The target was the HTH-type transcriptional regulator Mb3439c from Mycobacterium bovis.

Target sequence: MTTRPATDRRKMPTGREEVAAAILQAATDLFAERGPAATSIRDIAARSKVNHGLVFRHFGTKDQLVGAVLDHLGTKLTRLLHSEAPADIIERALDRHGRVLARALLDGYPVGQLQQRFPNVAELLDAVRPRYDSDLGARLAVAHALALQFGWRLFAPMLRSATGIDELTGDELRLSVNDAVARILEPH

Starting nanobody, numbered sequentially along the chain: QLQLVESGGGLVQAGGSMRLSCAASGSSDDFYMGWHRQAPGKQRELVAAIVFWLLIYDDSVKGRFTISRDNTKNTVYLQMNSLKVEDTAVYYCARKTPKEDDETYWGQGTQVTVSS

Computed backbone of the complex, before any changes:
């Protein structure tokens, strides 16, 4: 007969949308802090102040939750780009998305299958495709550009030290990398 | 001193194509290179932008407009295909730098008129 009220107001979110948002935020934060492998569903439930069973009900398996987090981060980045957010806000969003993605990949999650949307990649492909003689050529250029961006984001300290460019400011490096990306995307 | 000069606007029939150019004179450390438009009686709205290396488009122009850049000429382009009467506006190029509180530099604008 009795059901508990869905949540105690001081302990957990109450509405269906509030519960899903709380779980997603907690998972995003924990995955950014320590990665998916080191984060249990119980950790997420505790952080979001919801029952363990509600995490499964809203998002299914941990694999599905990893995918939802990646989609969430992609959606937030797209919104920031359209809102003309400050450069440092966009950079932090790019860093957060890249770090969660890298940790999920290293933990063995099939992120290419789990993430349902790649809107920024799709837009880049659409812009590049007409400039190339072949569809494969355009796709390879985009893949190389993305690989360069991720490589710098993940390995910058090692790359700077190994090549002797520690004296560059972060802004100078960013400009150099963006210029290199532009050249990769230009057909020859 | 950064100055932005748009060119390429004019009159075109619906279904037609047009390419806008925005040449910059002076050095800039821009993270944002974009096109905005303002139709009569409306607020200026984003059309397309390059933000760092990412491209964004307003939903109303996806598949029809393409933004691109030529760093050797310090120029940003907007290729506009399948133009509609609703695309009629003054088109402004914009650039932002990360240094000065994301200060935005605007061009003078170029009129695009699409007749039916």
């Amino acid at each position: 007969m009795t059901t508990r009220p869905a949540t105690d107001r001081r302990k957990m979110p109450t509405g269906r949308e509030e519960v899903a948002a709380a779980i997603l935020q907690a998972a995003t934060d924990l995955f950014a802090e320590r990665g998916p492998a080191a984060t249990s569903i119980r950790d997420i439930a505790a952080r979001s102040k919801v029952n363990h069973g509600l995490v499964f009900r809203h998002f299914g398996t941990k694999d599905q939750l990893v995918g939802a987090v990646l989609d969430h981060l992609g959606t937030k980045l797209t919104r920031l780009l359209h809102s003309e957010a400050p450069a440092d806000i966009i950079e932090r969003a790019l860093d957060r998305h890249g770090r969660v993605l890298a940790r999920a990949l290293l933990d063995g999650y099939p992120v290419g299958q789990l993430q349902q949307r790649f809107p920024n990649v799709a837009e880049l492909l659409d812009a590049v495709r007409p400039r190339y003689d072949s569809d494969l050529g355009a796709r390879l250029a985009v893949a190389h550009a993305l690989a360069l961006q991720f490589g710098w984001r993940l390995f910058a300290p090692m790359l700077r030290s190994a090549t002797g460019i520690d004296e560059l400011t972060g802004d100078e490096l960013r400009l150099s990398v963006n210029d290199a990306v532009a050249r990769i995307l230009e057909p020859h | 001193q950064l100055q932005l000069v748009e060119s390429g606007g004019g009159l075109v029939q619906a279904g037609g194509s047009m390419r806008l150019s925005c040449a910059a004179s002076g050095s800039s450390d821009d993270f944002y290179m974009g096109w905005h438009r303002q139709a009569p009686g409306k607020q200026r709205e984003l059309v397309a932008a390059i933000v760092f290396w990412l491209l964004i488009y307003d939903d109303s122009v996806k598949g029809r407009f393409t933004i691109s850049r030529d760093n050797t000429k310090n120029t940003v382009y907007l290729q506009m295909n399948s133009l509609k009467v609703e695309d009629t506006a003054v088109y402004y190029c914009a650039r932002k730098t990360p240094k000065e509180d994301d200060e935005t530099y605007w061009g003078q604008g170029t009129q695009v008129t699409v007749s039916s």

All structures and binding outcomes here came from computational prediction rather than measurement.

The first step, F31Y/P98Y, left predicted binding essentially unchanged. In the starting binder, Phe31 of CDR1 rested on target Ala87, while Pro98 of CDR3 only grazed target Ala87 and Arg174. The variant could not be placed reliably, so the tyrosines' contacts were unknown. The starting design remained the current lead.

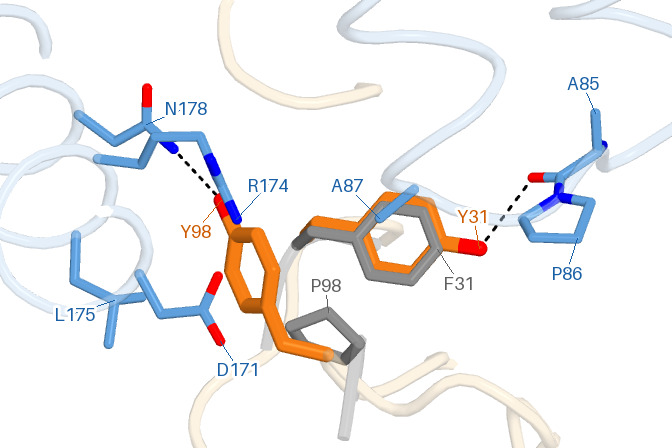
F31Y/P98Y near target Ala85 to Ala87 and Arg174, with old side chains in gray, new ones in orange and target residues in blue. The close-ups each come from a single predicted structure, whose polar contacts are dashed; the discussion ignores those that don't recur across predictions.

V51P/K96R ranked worse. Binder Val51 in CDR2 had lain against target Leu81, and Lys96 in CDR3 had held target Glu84 through a salt bridge and a hydrogen bond to its backbone. Proline may have strained CDR2, or arginine may have fitted poorly, but no dependable pose emerged to tell which.

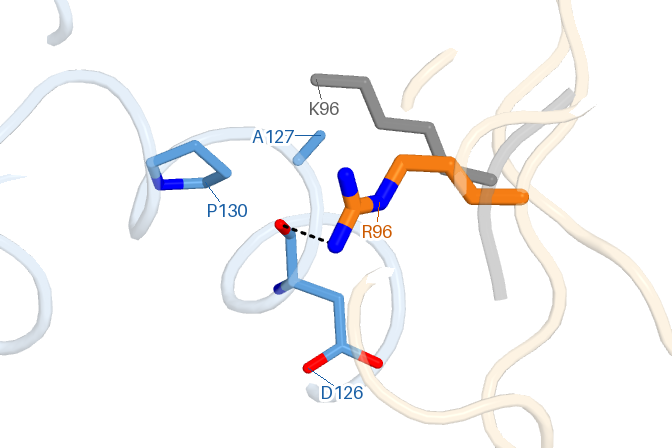
K96R near target Asp126, Ala127 and Pro130, with the old binder overlaid on the new pose.

E100K was predicted to be tolerated, without a gain, and was not kept. Neither glutamate nor lysine at this CDR3 position made a lasting target contact, which probably explained why reversing the charge mattered so little.

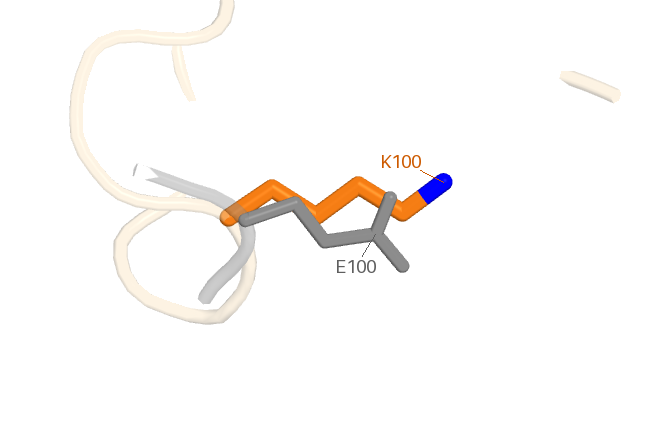
E100K, with no target residue near enough to be drawn.

P98Y alone probably reduced predicted binding. It put a large aromatic ring where the binder's proline had only brushed target Ala87 and Arg174. The resulting pose was too uncertain to explain the outcome.

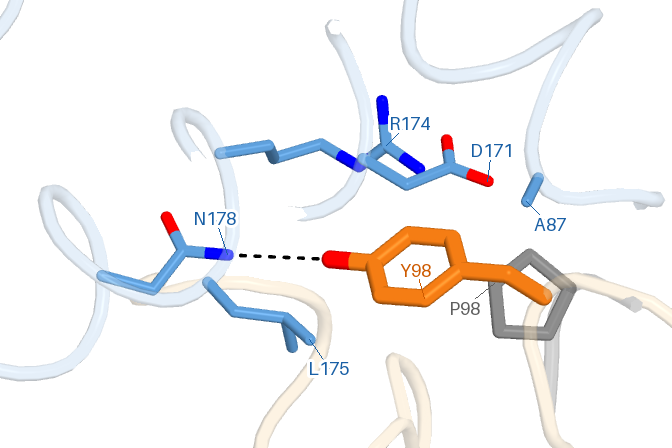
P98Y beside target Ala87, Asp171, Arg174, Leu175 and Asn178.

With L54F/P98Y, computed binding went up, and this design became the current lead. Binder Leu54 in CDR2 had touched only target Leu81, whereas Phe54 reached the helical residues Leu77, Leu81 and Leu94. Binder Tyr98 lay against target Ala87, Arg174 and Leu175 and hydrogen-bonded to Arg174 and Asn178. Elsewhere, binder Asp101 met target Pro86 and Ala87, and binder Lys96 lost its salt bridge. Since P98Y alone had not helped, L54F made the difference in this pairing, plausibly by covering more of the leucine patch.

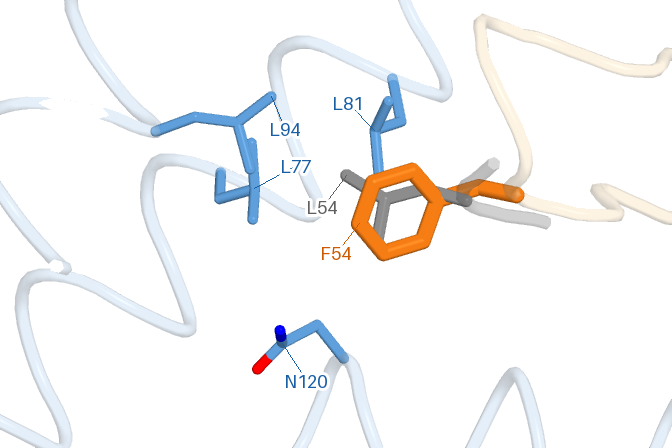
L54F among target Leu77, Leu81, Leu94 and Asn120.

W53M/I56Y/K96Y was predicted to be severely damaging. In the current lead, Trp53 of CDR2 nestled against target Leu124, Leu146, Gln149, Asn178 and Val181. Binder Ile56 touched target Leu81 and His82, and binder Lys96 bonded to the backbone of target Glu84. With all these sites altered and no trustworthy pose, the loss could not be assigned to any one edit.

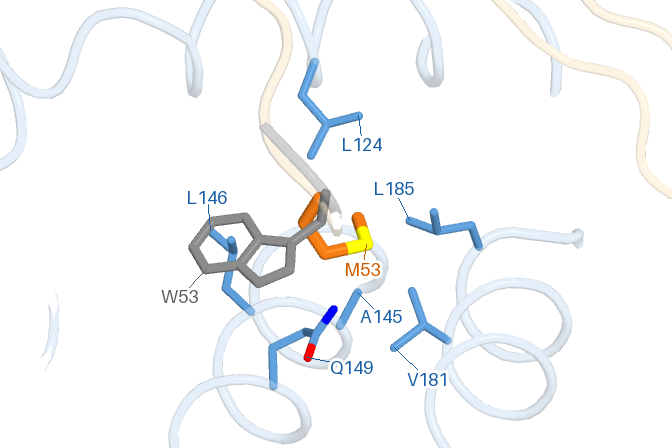
W53M near target Leu124, Leu146, Gln149 and Val181, with the old binder overlaid on the new pose.

F31Y/W53G probably impaired predicted binding. The broad contact of binder Trp53 gave way to a backbone hydrogen bond from Gly53 to target Asn120, and binder Tyr31 stayed on target Ala87 but no longer met Pro86. The pose shifted, and binder Tyr32 and His36 lost their hold on target Glu84, suggesting that the tryptophan had helped to seat the nanobody.

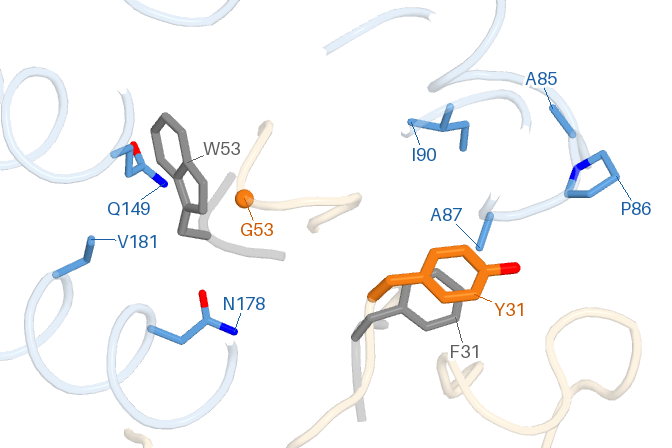
F31Y/W53G with target Pro86, Ala87, Gln149, Asn178 and Val181.

F31Y by itself ranked far worse than the current lead. Binder Phe31 had sat against target Pro86 and Ala87, and adding a hydroxyl left the complex without a reliable arrangement. The contacts did not explain why this fared worse than the same edit combined with W53G.

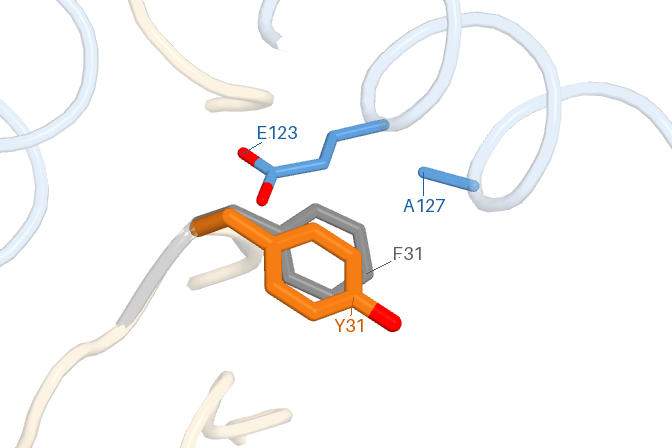
F31Y near target Glu123 and Ala127, with the old binder overlaid on the new pose.

Computed binding went down with D29I/W53N. Binder Asp29 in CDR1 had touched target Leu175, while Ile29 lay against the charged target Asp171. Binder Asn53 hydrogen-bonded to target Asn178 and still met Val181, but no longer reached Leu124, Leu146 or Gln149. A small polar side chain seemed a poor match for that largely hydrophobic site, although either edit could have contributed.

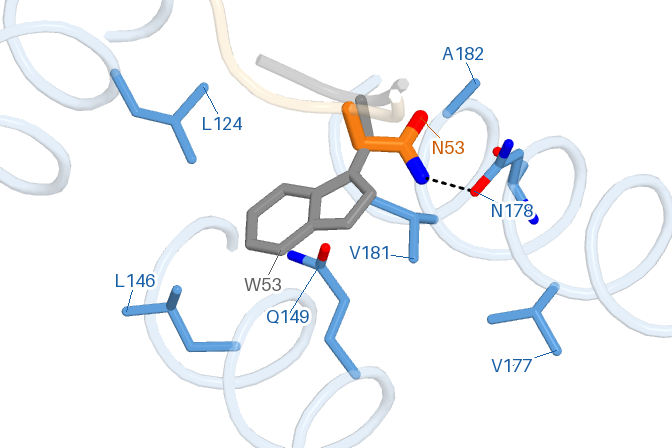
W53N among target Leu124, Leu146, Gln149, Asn178 and Val181.

D101G slightly improved predicted binding and was carried forward. Binder Asp101 in CDR3 had touched target Pro86 and Ala87 and bonded to the Ala87 backbone, but it also sat near target Asp88. Glycine made no persistent contact. Relief of the repulsion between the two aspartates may have just outweighed the lost interactions.

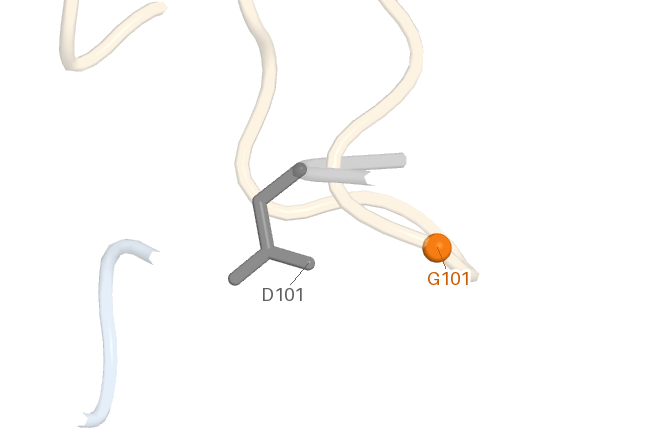
D101G, with the old binder overlaid on the new pose and no target residue near enough to be drawn.

The next step, F31Y/T97L/E103K, was predicted to be advantageous and became the current lead. Where binder Phe31 had touched only target Ala87, Tyr31 lay against Pro86 and Ala87 and hydrogen-bonded to the backbone of Ala85 and Ala87. Binder positions 97 and 103 had no stable target contact before or after. Binder Asp29 gained a salt bridge to target Arg174, and binder Tyr98 gained a hydrogen bond to target Glu91, while framework Ile67 and Asn71 lost hydrogen bonds to the target. Because F31Y alone had ranked so poorly, its fit here may have depended on the CDR3 changes, including the earlier D101G.

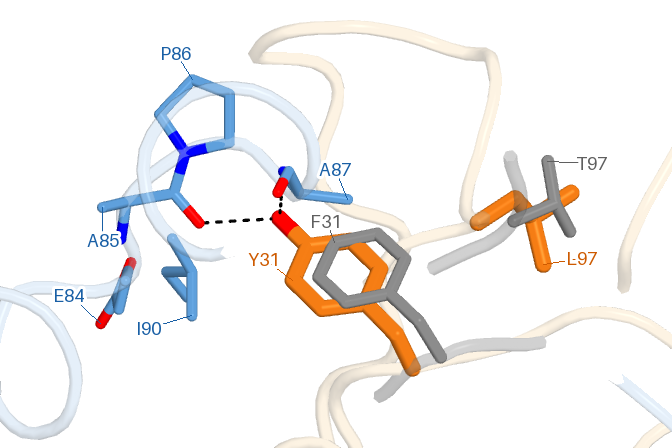
F31Y/T97L with target Glu84 to Ala87 and Ile90.

D29N/F52Y was predicted to impair binding. Binder Asn29 kept a hydrogen bond to target Arg174 but could not form the salt bridge. Binder Phe52 in CDR2 had covered target Ala87, Ile90 and Glu91; Tyr52 instead touched Glu91 and Leu94 and hydrogen-bonded to Glu91, with which binder Tyr98 lost contact. The missing charge or competition between the tyrosines could each have been responsible.

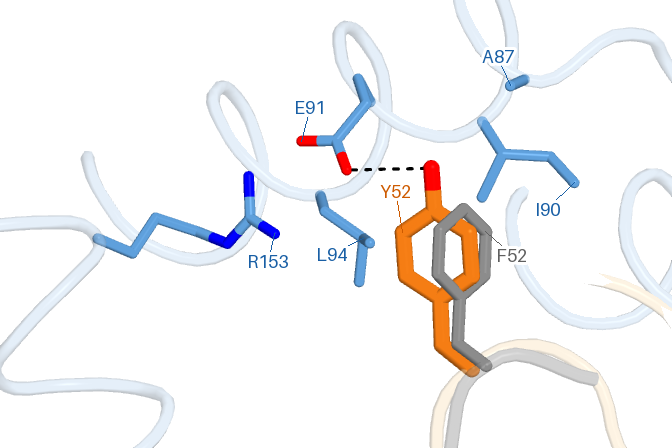
F52Y beside target Ala87, Ile90, Glu91, Leu94 and Arg153.

Computed binding fell sharply with D30T/F54L/L97G. Binder Phe54 had spanned target Leu77, Leu81, Leu94 and Asn120, and the restored leucine reached only Leu81. Binder positions 30 and 97 had no lasting target contact in either form, yet the salt bridge from binder Asp29 and the bond from binder Tyr31 to target Ala87 both disappeared. This agreed with the earlier value of Phe54, though altered loop shapes may have added to the loss.

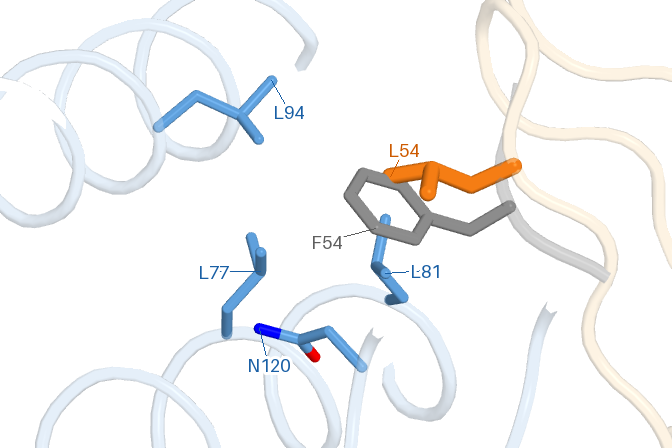
F54L among target Leu77, Leu81, Leu94 and Asn120.

D29Q/Y98D ranked worse. Binder Gln29 rested on target Leu175, and the salt bridge to target Arg174 passed to binder Asp98. That aspartate, however, lay near the like-charged target Asp171 and lacked the tyrosine's contacts with target Ala87 and Glu91. Moving the negative charge from CDR1 to CDR3 apparently did not make up for these costs.

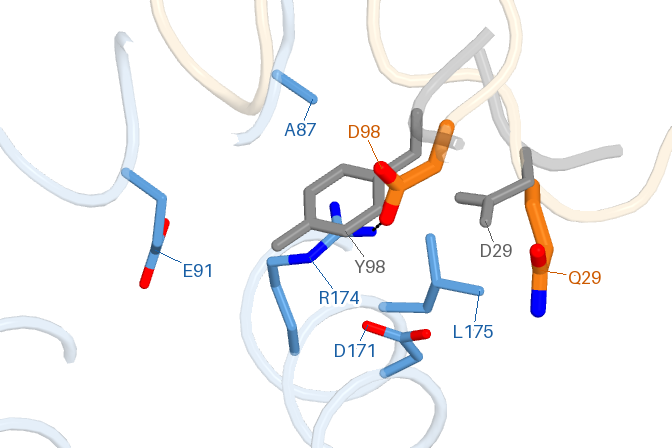
D29Q/Y98D with target Ala87, Glu91, Asp171, Arg174 and Leu175.

Predicted binding was reduced by Y31F/Y98K/G101D. Binder Phe31 kept contact with target Ala87 but lost the tyrosine's hydrogen bonds, and binder Asp101 found no steady partner. Binder Lys98 formed salt bridges with target Glu91 and Asp171, but sat close to the positive Arg174. The existing bridges from binder Asp29 to target Arg174 and from binder Lys99 to target Asp171 vanished, so the new charge pairs seemed only to replace old ones.

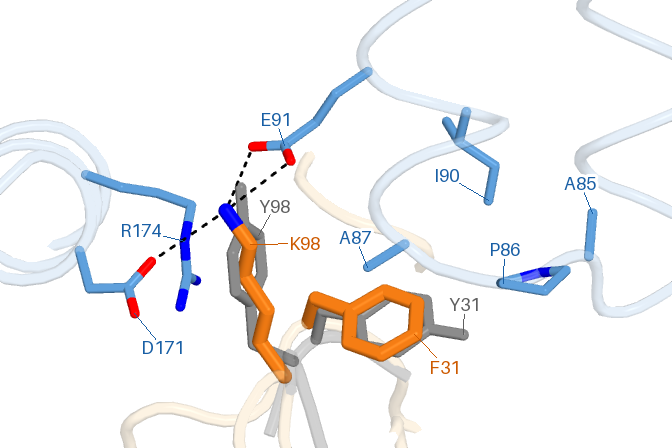
Y31F/Y98K with target Ala85, Ala87, Glu91, Asp171 and Arg174.

Y31F/Y98P/G101D ranked far worse than the current lead. Binder Phe31 again lacked the hydrogen bonds, Asp101 stayed unengaged, and Asp29 lost its salt bridge. Binder Pro98 scarcely reached target Ala87, Asp171 and Arg174. This design differed from the preceding one only at position 98, so proline did less well than lysine there, probably because it could not extend across the site.

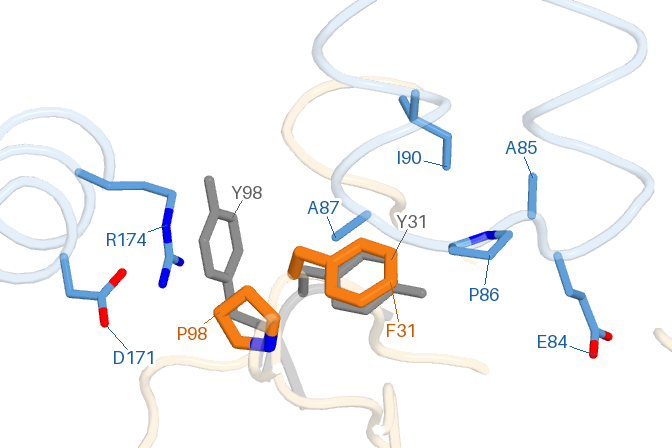
Y31F/Y98P with target Glu84 to Ala87, Asp171 and Arg174.

The best design overall came from the F31Y/T97L/E103K step and carried F31Y/L54F/T97L/P98Y/D101G/E103K. It ranked far better than the start, and its interface was predicted with moderate confidence.

Final sequence: QLQLVESGGGLVQAGGSMRLSCAASGSSDDYYMGWHRQAPGKQRELVAAIVFWFLIYDDSVKGRFTISRDNTKNTVYLQMNSLKVEDTAVYYCARKLYKEGDKTYWGQGTQVTVSS

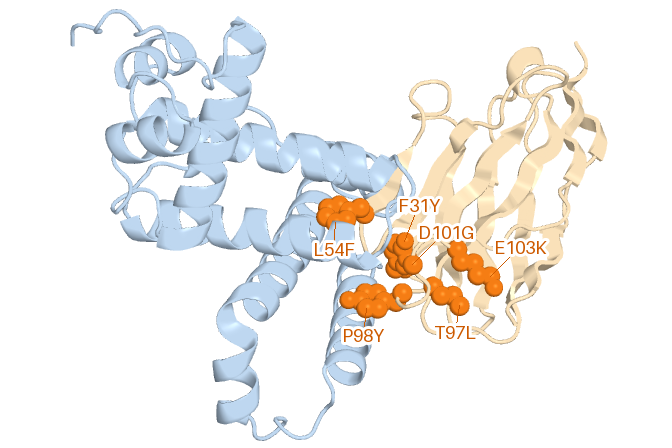
The whole final complex, with the target in pale blue, the binder in pale orange and side chains that differ from the start as orange spheres.

Taken together, the predictions favored a hydrophobic, aromatic CDR2 set against the target's helices. The clearest case was binder Phe54, preferred over leucine on target Leu77, Leu81 and Leu94. Beside it, binder Phe52 covered target Ala87, Ile90 and Glu91, and binder Trp53 met target Leu146 and Gln149. The binder's aliphatic Val51, Leu55 and Ile56 completed this surface, while its Tyr32 and His36 rested on target Glu84.

Around that core, the predictions favored binder Tyr98 across target Ala87, Glu91 and Arg174, an acid at binder position 29 facing target Arg174, and binder Lys99 facing target Asp171. Binder Tyr31 bonded to the target backbone at Ala85 and Ala87, but was part of a gain only alongside the remodelled CDR3. Designs ranked lower when they shrank binder residue 53 or 54, neutralized Asp29, or replaced Tyr98 with a charged residue or proline, although each of those edits came with others. An acid near target Asp88 also appeared mildly unfavorable. Tyrosines at binder positions 31 and 98 both fared differently alone and in company, so such edits were best judged in the design that would carry them.